Nanobody substitutions against a Bacillales helix-turn-helix regulator

The site on this helix-turn-helix transcriptional regulator from Bacillales poses a problem of mixed chemistry. Its helices and loops place leucine, methionine and aromatic side chains beside lysine, arginine and exposed backbone, so a binder has to cover nonpolar surface without stranding polar groups away from water. The binder here is a 112-residue nanobody.

Target sequence: MKLNEWLLNYRKDSGLTQQEVADKAGMARTTYSSIEQGRRKPSVAKAMRIASLLGFKWTLFFDEKLRDSSHCFEDKKVKT

Starting nanobody: EVQLVESGGGLVQAGGSLRLSCVASGIITDDSVLAWYRQPPGNERDWVATIIRKRLQYADSVKGRFTVSRDNAKNTLYLQMNSLEPEDTATYYCWDVTRDIWGQGTLVTVSS

The predicted pose of the binder on its target:
């Protein structure tokens, strides 16, 4: 299981608890917690609500292809 | 039951300014999560700005050029857009995220 650390950081910067995010995004706290822990991917509708609330573009939730396959920031730094 | 109506869109030259308004038919409070989105022609809706309580948040592409604000007494959300660029051309929507209510949109066209 991989924590969605980027999402956690956005929540912390916003000063909201998981419960507050869940309430305002119209989902159960356990659902939001699973998304933040990387165990569940949100629907587009839920992604837009979370992203709008926390201040980022919702497409970040679905940039997994670029993150997994290319990892423009992390995998490009791999050394021999 | 709650409705949002945007206004203030139009045609403007690059470098120009526009102020958008979004009037809600229901009560807006400090706990309301209010956002501006934009949809360029042929593309998906893209986040622009959010206001919740006193926290203002902006997409990197508009930071420093756009300002979101709210007047709770008038149930109105505003977006001041300065230094407009052709890439800002889109239909702009206000969204009450808490209630999941979208406005009908107002078209902004920025000519070069």
């Amino acid at each position: 299981m991989k924590l969605n650390e980027w999402l956690l950081n956005y929540r912390k910067d916003s000063g909201l608890t998981q419960q507050e995010v869940a309430d305002k995004a119209g989902m159960a706290r356990t659902t939001y917690s699973s998304i933040e822990q990387g165990r569940r991917k949100p629907s587009v509708a839920k992604a837009m609500r979370i992203a709008s609330l926390l201040g980022f573009k919702w497409t970040l939730f679905f940039d997994e292809k670029l993150r997994d396959s290319s990892h423009c920031f992390e995998d490009k730094k791999v050394k021999t | 039951e709650v409705q949002l109506v945007e206004s203030g869109g139009g045609l403007v030259q690059a470098g120009g300014s526009l102020r958008l308004s979004c009037v809600a038919s229901g009560i807006i409070t400090d706990d309301s999560v209010l956002a501006w989105y934009r949809q360029p022609p042929g593309n998906e809706r893209d986040w622009v700005a959010t206001i919740i309580r006193k926290r203002l948040q902006y997409a990197d592409s508009v930071k420093g050029r756009f300002t979101v604000s709210r007047d709770n007494a008038k149930n109105t959300l505003y977006l001041q857009m300065n230094s407009l660029e052709p890439e800002d051309t889109a239909t702009y929507y206000c969204w009450d995220v808490t209630r999941d209510i979208w406005g009908q949109g107002t078209l902004v066209t920025v000519s070069s």

Every structure and outcome below is computed, and none has been confirmed by experiment. Residues are numbered sequentially along each chain, not by an antibody scheme. Each candidate is made from the best design so far, called the parent, and is compared with it.

What Ala35Ser does, basically, is leave predicted binding about as it was. This framework position only grazes target Ser52 with either side chain, so the added hydroxyl appears to find no useful partner. The parent is kept.

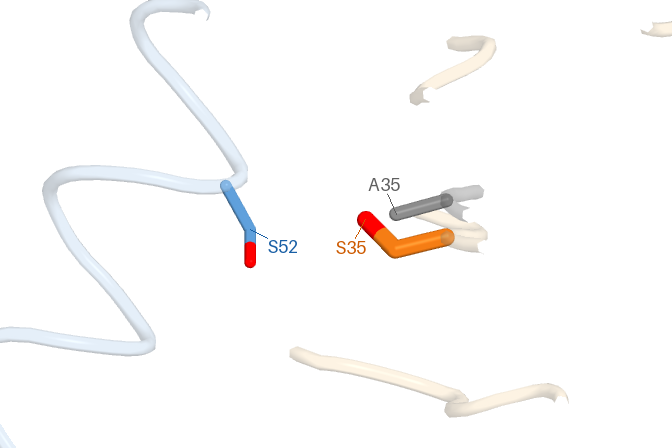
Ala35Ser beside target Ser52, with the old side chain in gray, the new one in orange and the target in blue. Only one of the repeated predictions is pictured each time, with dashes for its possible hydrogen bonds; the text goes by what most predictions agree on, which may be fewer bonds.

With Ala35Gly, predicted binding suffers. Alanine lightly touches target Ser52, whereas the glycine candidate cannot be placed reliably on the target. Since serine is tolerated, a small side chain here may help steady the framework strand. Alanine stays.

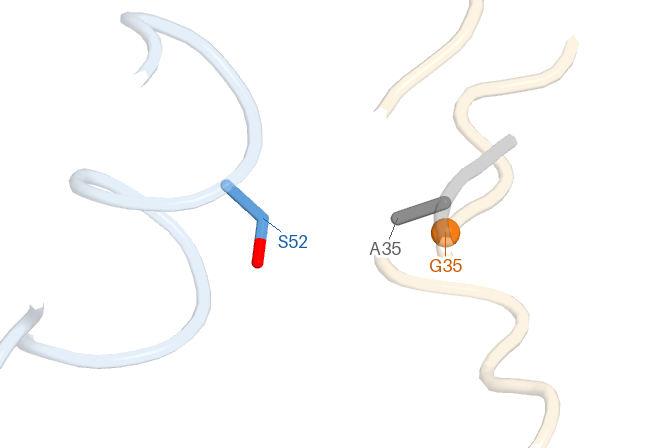
Ala35Gly beside target Ser52.

Owing to Val97Tyr, the modelled complex weakens greatly. The CDR3 valine rests against target Arg49, and with tyrosine no dependable binding arrangement emerges. The ring may be too large for the space beside that helix, and the substitution is dropped.

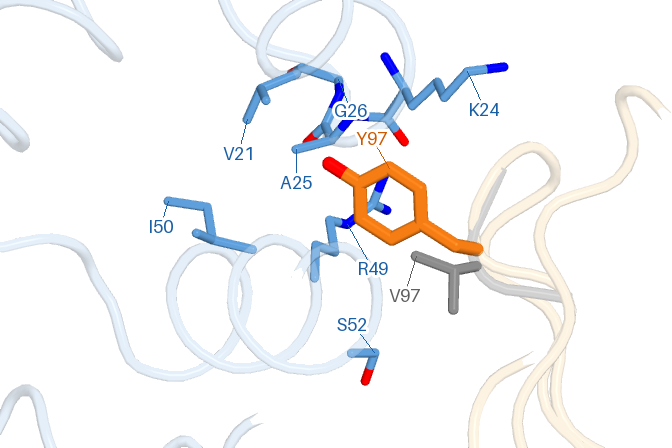
Val97Tyr overlaid on the parent's pose, near target Lys24, Ala25, Arg49 and Ser52.

Taken alone, the Arg55Tyr variant is predicted to bind far less tightly than the parent. The CDR2 arginine lies against target Ser14, while the candidate's placement is uncertain. So modest a contact does not readily explain so large a loss. Arginine is retained.

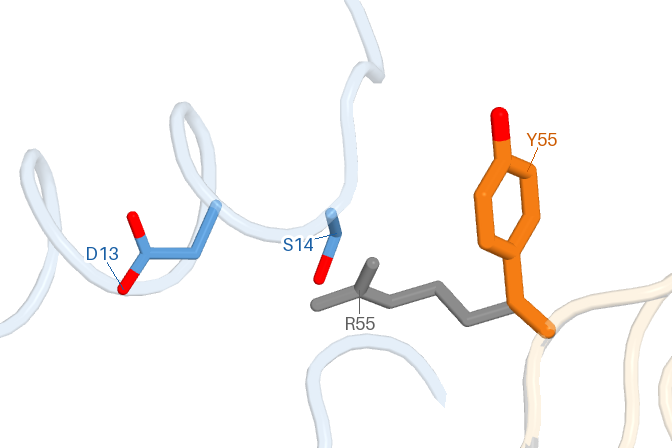
Arg55Tyr overlaid on the parent's pose, with target Asp13 and Ser14.

The Thr50Asn variant is a weaker predicted binder than the parent. In CDR2, threonine sits against target Ser52 and hydrogen-bonds to its backbone. Asparagine is also polar, yet yields no well-defined complex, which suggests that threonine's reach and branched shape matter. The parent stands.

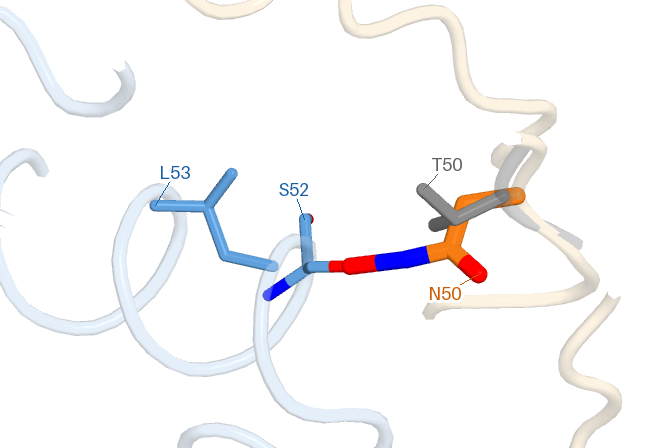
Thr50Asn with target Ser52 and Leu53.

For Asp31Phe, the prediction is sharply reduced binding. The CDR1 aspartate only brushes target Lys24, and the phenylalanine candidate has no reliable placement. Trading a negative charge near that lysine for a bulky ring may be the cost. Aspartate stays.

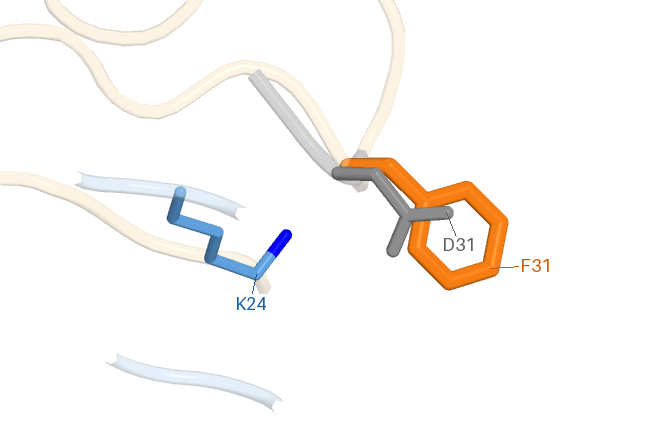
Asp31Phe overlaid on the parent's pose, beside target Lys24.

What Thr50Gln/Arg55Asp does is cut predicted binding severely. In the parent, these CDR2 residues meet the backbone of target Ser52 and lie against target Ser14, respectively. The candidate lengthens one side chain and reverses the charge of the other, and its contacts cannot be read with confidence. Neither substitution can be blamed separately, and both are dropped.

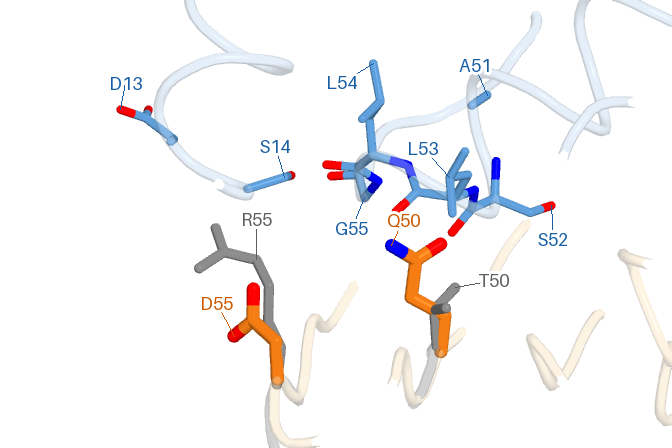
Thr50Gln/Arg55Asp overlaid on the parent's pose, with target Asp13, Ser14 and Ala51 through Gly55.

With Gln57Arg, predicted binding is essentially unaffected. Like glutamine, arginine at this CDR2 position hydrogen-bonds to the backbone of target Leu54 and lies over target Gly55. That loop seems indifferent to the added positive charge, and the parent is kept.

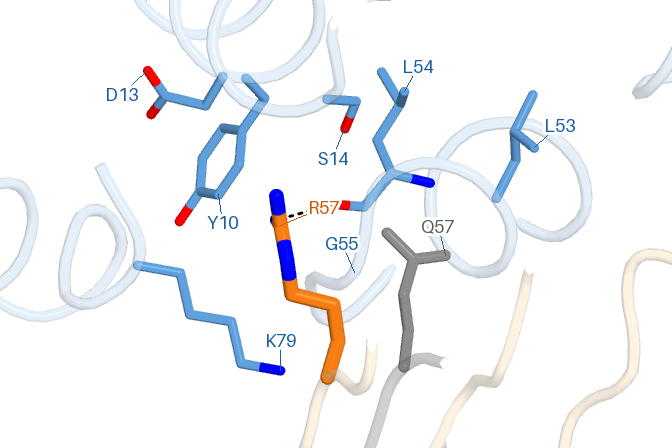
Gln57Arg with nearby target residues, including Asp13, Leu54 and Gly55.

Owing to Val33Ala/Trp95Asp, the computed complex weakens. The parent's Val33 in CDR1 touches target Lys24 and Leu53, and its Trp95 in CDR3 covers target Met48 and Arg49. The candidate settles into no clear arrangement. Both substitutions remove nonpolar surface, a plausible cause, though their shares are unknown. Neither is carried forward.

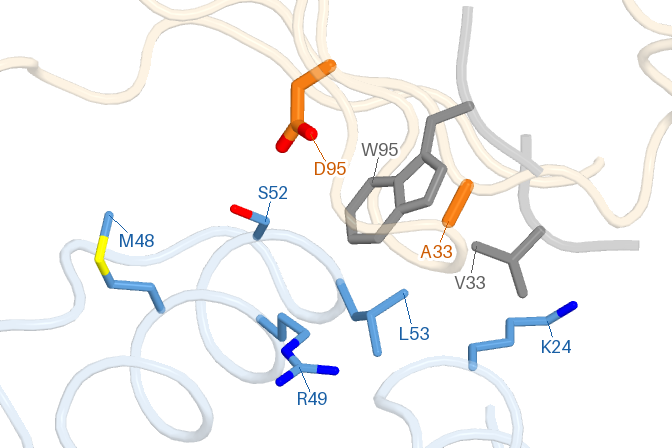
Val33Ala/Trp95Asp with target Lys24, Met48, Arg49, Ser52 and Leu53.

Taken as a pair, Arg55Pro/Asp100His is expected to bind less tightly than the parent. It replaces the arginine that meets target Ser14 and the CDR3 aspartate that forms a salt bridge with target Arg49, leaving the binding geometry uncertain. Proline may strain CDR2, or histidine may fail to make up for the lost bridge. The parent stands.

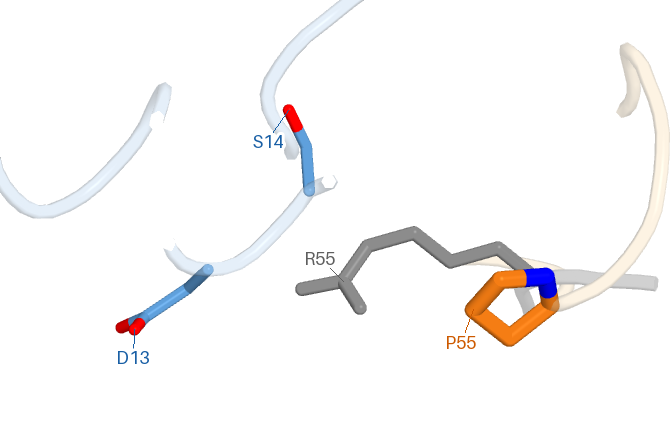
Arg55Pro with target Asp13 and Ser14.

The Asp31Tyr variant is a far weaker predicted binder than the parent. As with phenylalanine, aspartate's glancing contact with target Lys24 gives way to an unresolved complex. A hydroxyl does not rescue the ring, so this position seems to need a small or acidic residue. Aspartate is kept.

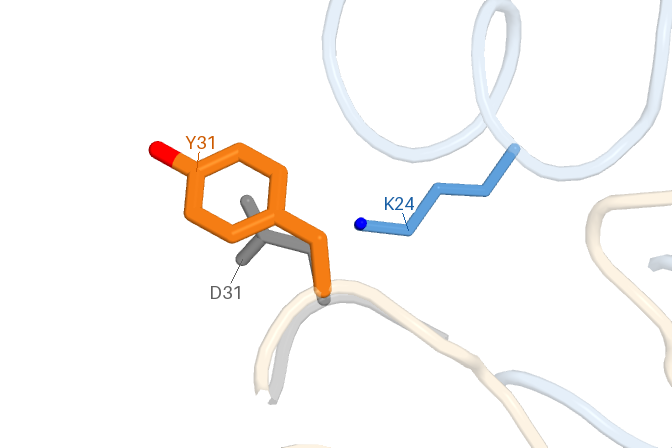
Asp31Tyr overlaid on the parent's pose, beside target Lys24.

For Trp95Ser, the prediction is reduced binding. Tryptophan lies across target Met48 and Arg49, while the serine candidate cannot be positioned with any certainty. Serine is probably too short and polar to occupy this space, and it is not adopted.

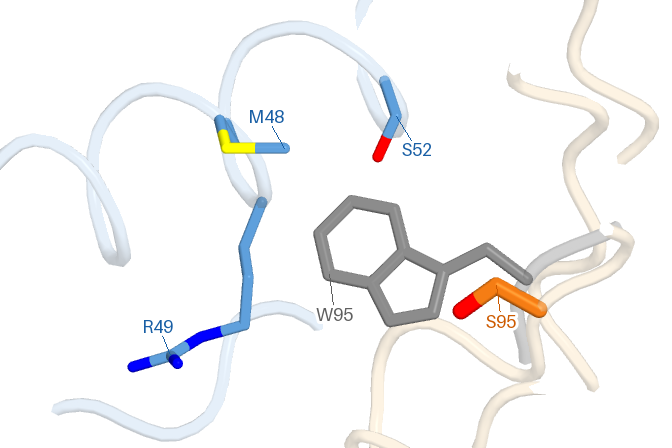
Trp95Ser with target Met48, Arg49 and Ser52.

What Gln57Ile does is leave modelled binding roughly unchanged. Isoleucine still rests on target Gly55 but gives up the hydrogen bond to the backbone of target Leu54. Together with the arginine result, this suggests a permissive position whose hydrogen bond is dispensable. Glutamine remains.

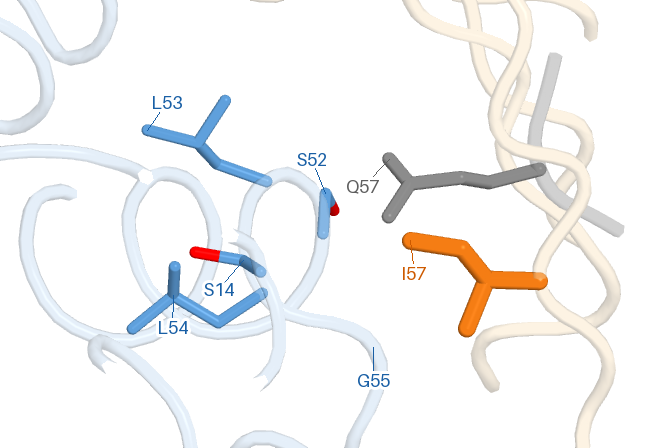
Gln57Ile with target Ser14 and Ser52 through Gly55.

With Ile52Trp, predicted binding improves. Isoleucine in CDR2 reaches only target Lys24, whereas tryptophan also lies against target Leu16 and Leu53. The broad indole plausibly suits a patch formed by the leucines and the hydrocarbon stem of the lysine. Elsewhere, binder Asp31 gains a salt bridge with target Lys24, and binder Trp47 comes against target Ser52, so some of the benefit may be indirect. This candidate becomes the parent.

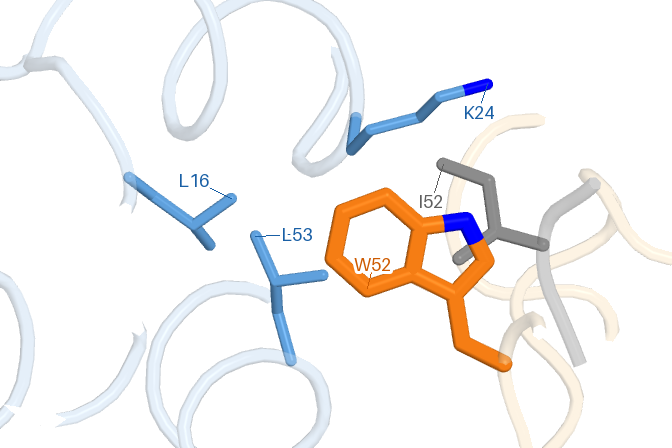
Ile52Trp with target Leu16, Lys24 and Leu53.

Owing to Thr98Pro, the modelled complex weakens. In the new parent, this CDR3 threonine leans on target Lys24 and hydrogen-bonds to its backbone. Proline, which has no hydrogen-bond donor, merely skims target Lys24 and Arg49. Binder Asp100 gains packing against target Arg49, but apparently too little to compensate. Threonine stays.

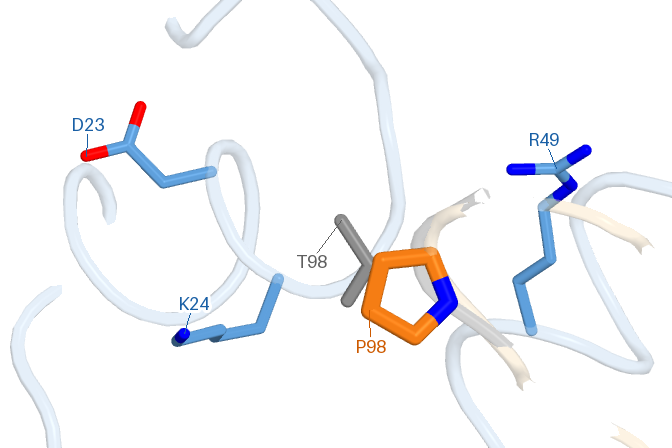
Thr98Pro with target Asp23, Lys24 and Arg49.

Taken together, Thr50Leu/Gln57Glu is predicted to bind much less tightly than the parent. The original residues hydrogen-bond to the target backbone at Ser52 and Leu54, respectively, and the candidate has no trustworthy placement. Loss of the threonine hydroxyl would fit the earlier results at binder position 50, but the glutamate is never tested alone and may contribute. Both are dropped.

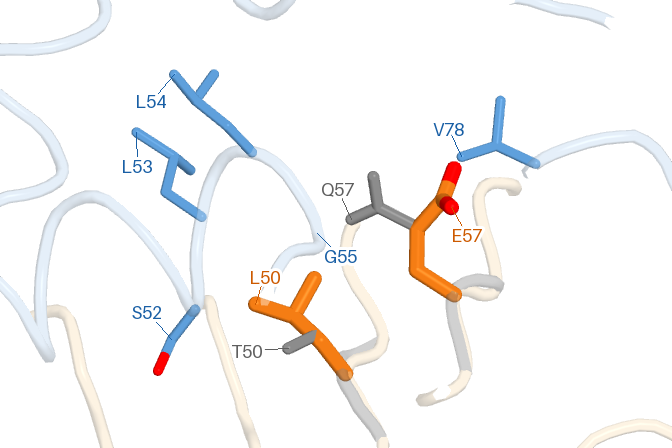
Thr50Leu/Gln57Glu overlaid on the parent's pose, with target Ser52 through Gly55.

The Trp95Met variant is a stronger predicted binder than the parent. Tryptophan presses on target Met48 and Arg49, while methionine makes only faint contact with target Arg49 and Ser52, so its own contacts do not explain the gain. Binder Asp100 does pick up packing against target Arg49. One reading is that a flexible nonpolar chain lets its neighbors settle while filling space that serine or aspartate cannot. Met95 joins Trp52 in the parent.

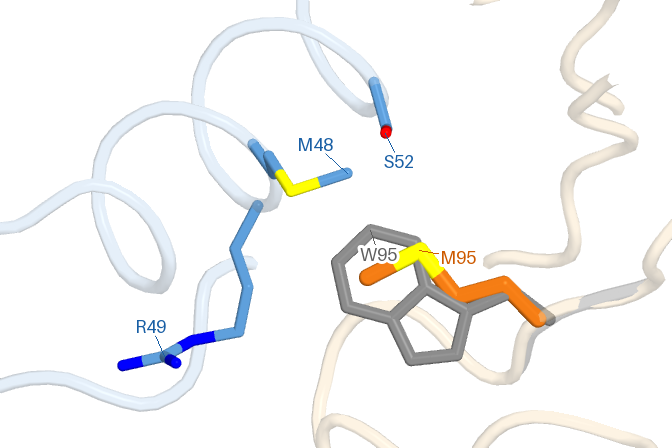
Trp95Met with target Met48, Arg49 and Ser52.

For Thr29Ser/Asp100Tyr, the prediction is enhanced binding. Binder position 29 in CDR1 has no consistent target contact before or after. At position 100, tyrosine gives up the salt bridge with target Arg49 but still lies against that residue, and it extends to target Ala45 and Met48. Wider coverage of this helix face may outweigh the lost charge pair. The contacts point to the tyrosine, although no candidate separates it from Thr29Ser. Both are carried forward.

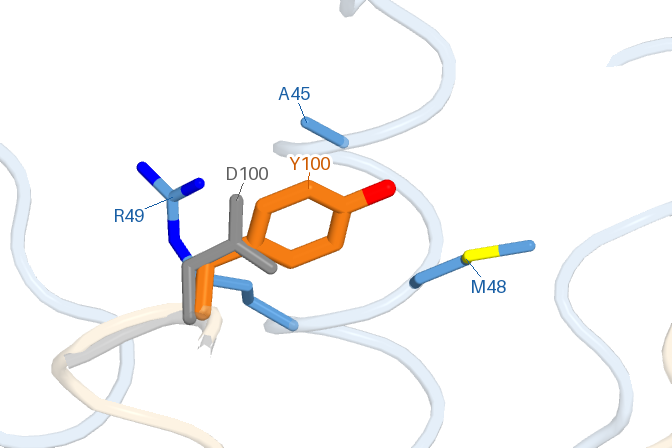
Asp100Tyr with target Ala45, Met48 and Arg49.

The best design overall is Thr29Ser/Ile52Trp/Trp95Met/Asp100Tyr. It is predicted to bind far better than the starting nanobody, and its interface is modelled with confidence.

Final nanobody: EVQLVESGGGLVQAGGSLRLSCVASGIISDDSVLAWYRQPPGNERDWVATIWRKRLQYADSVKGRFTVSRDNAKNTLYLQMNSLEPEDTATYYCMDVTRYIWGQGTLVTVSS

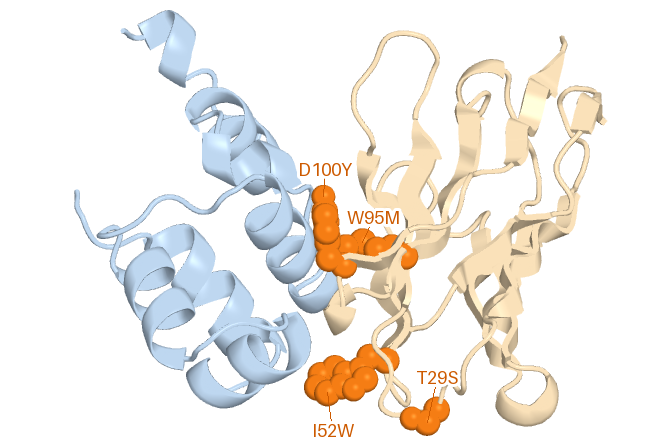
The whole final complex, with the target in pale blue, the binder in pale orange and the side chains that differ from the start as orange spheres.

Against this target, the predictions favor nonpolar coverage around precisely placed polar contacts. Near target Leu16, Lys24 and Leu53, they favor a large aromatic at binder position 52 alongside Val33, with binder Asp31 and Thr98 engaging the lysine's charge and backbone. Along the helix bearing target Ala45, Met48 and Arg49, they favor a flexible nonpolar residue at binder position 95, a compact one at 97 and probably tyrosine at 100. Binder Thr50 is best kept for its fit to target Ser52, while position 57 accepts glutamine, arginine or isoleucine. The framework also carries part of the modelled interface: binder Tyr37, Glu44 through Trp47, and Trp102 meet the target between Met48 and Trp58, though none is varied here.

The predictions disfavor aromatic rings at binder positions 31, 55 and 97, glycine at 35, proline at 98 and a short polar residue at 95. Added bulk appears to pay only where the target offers a nonpolar surface for it to lie on.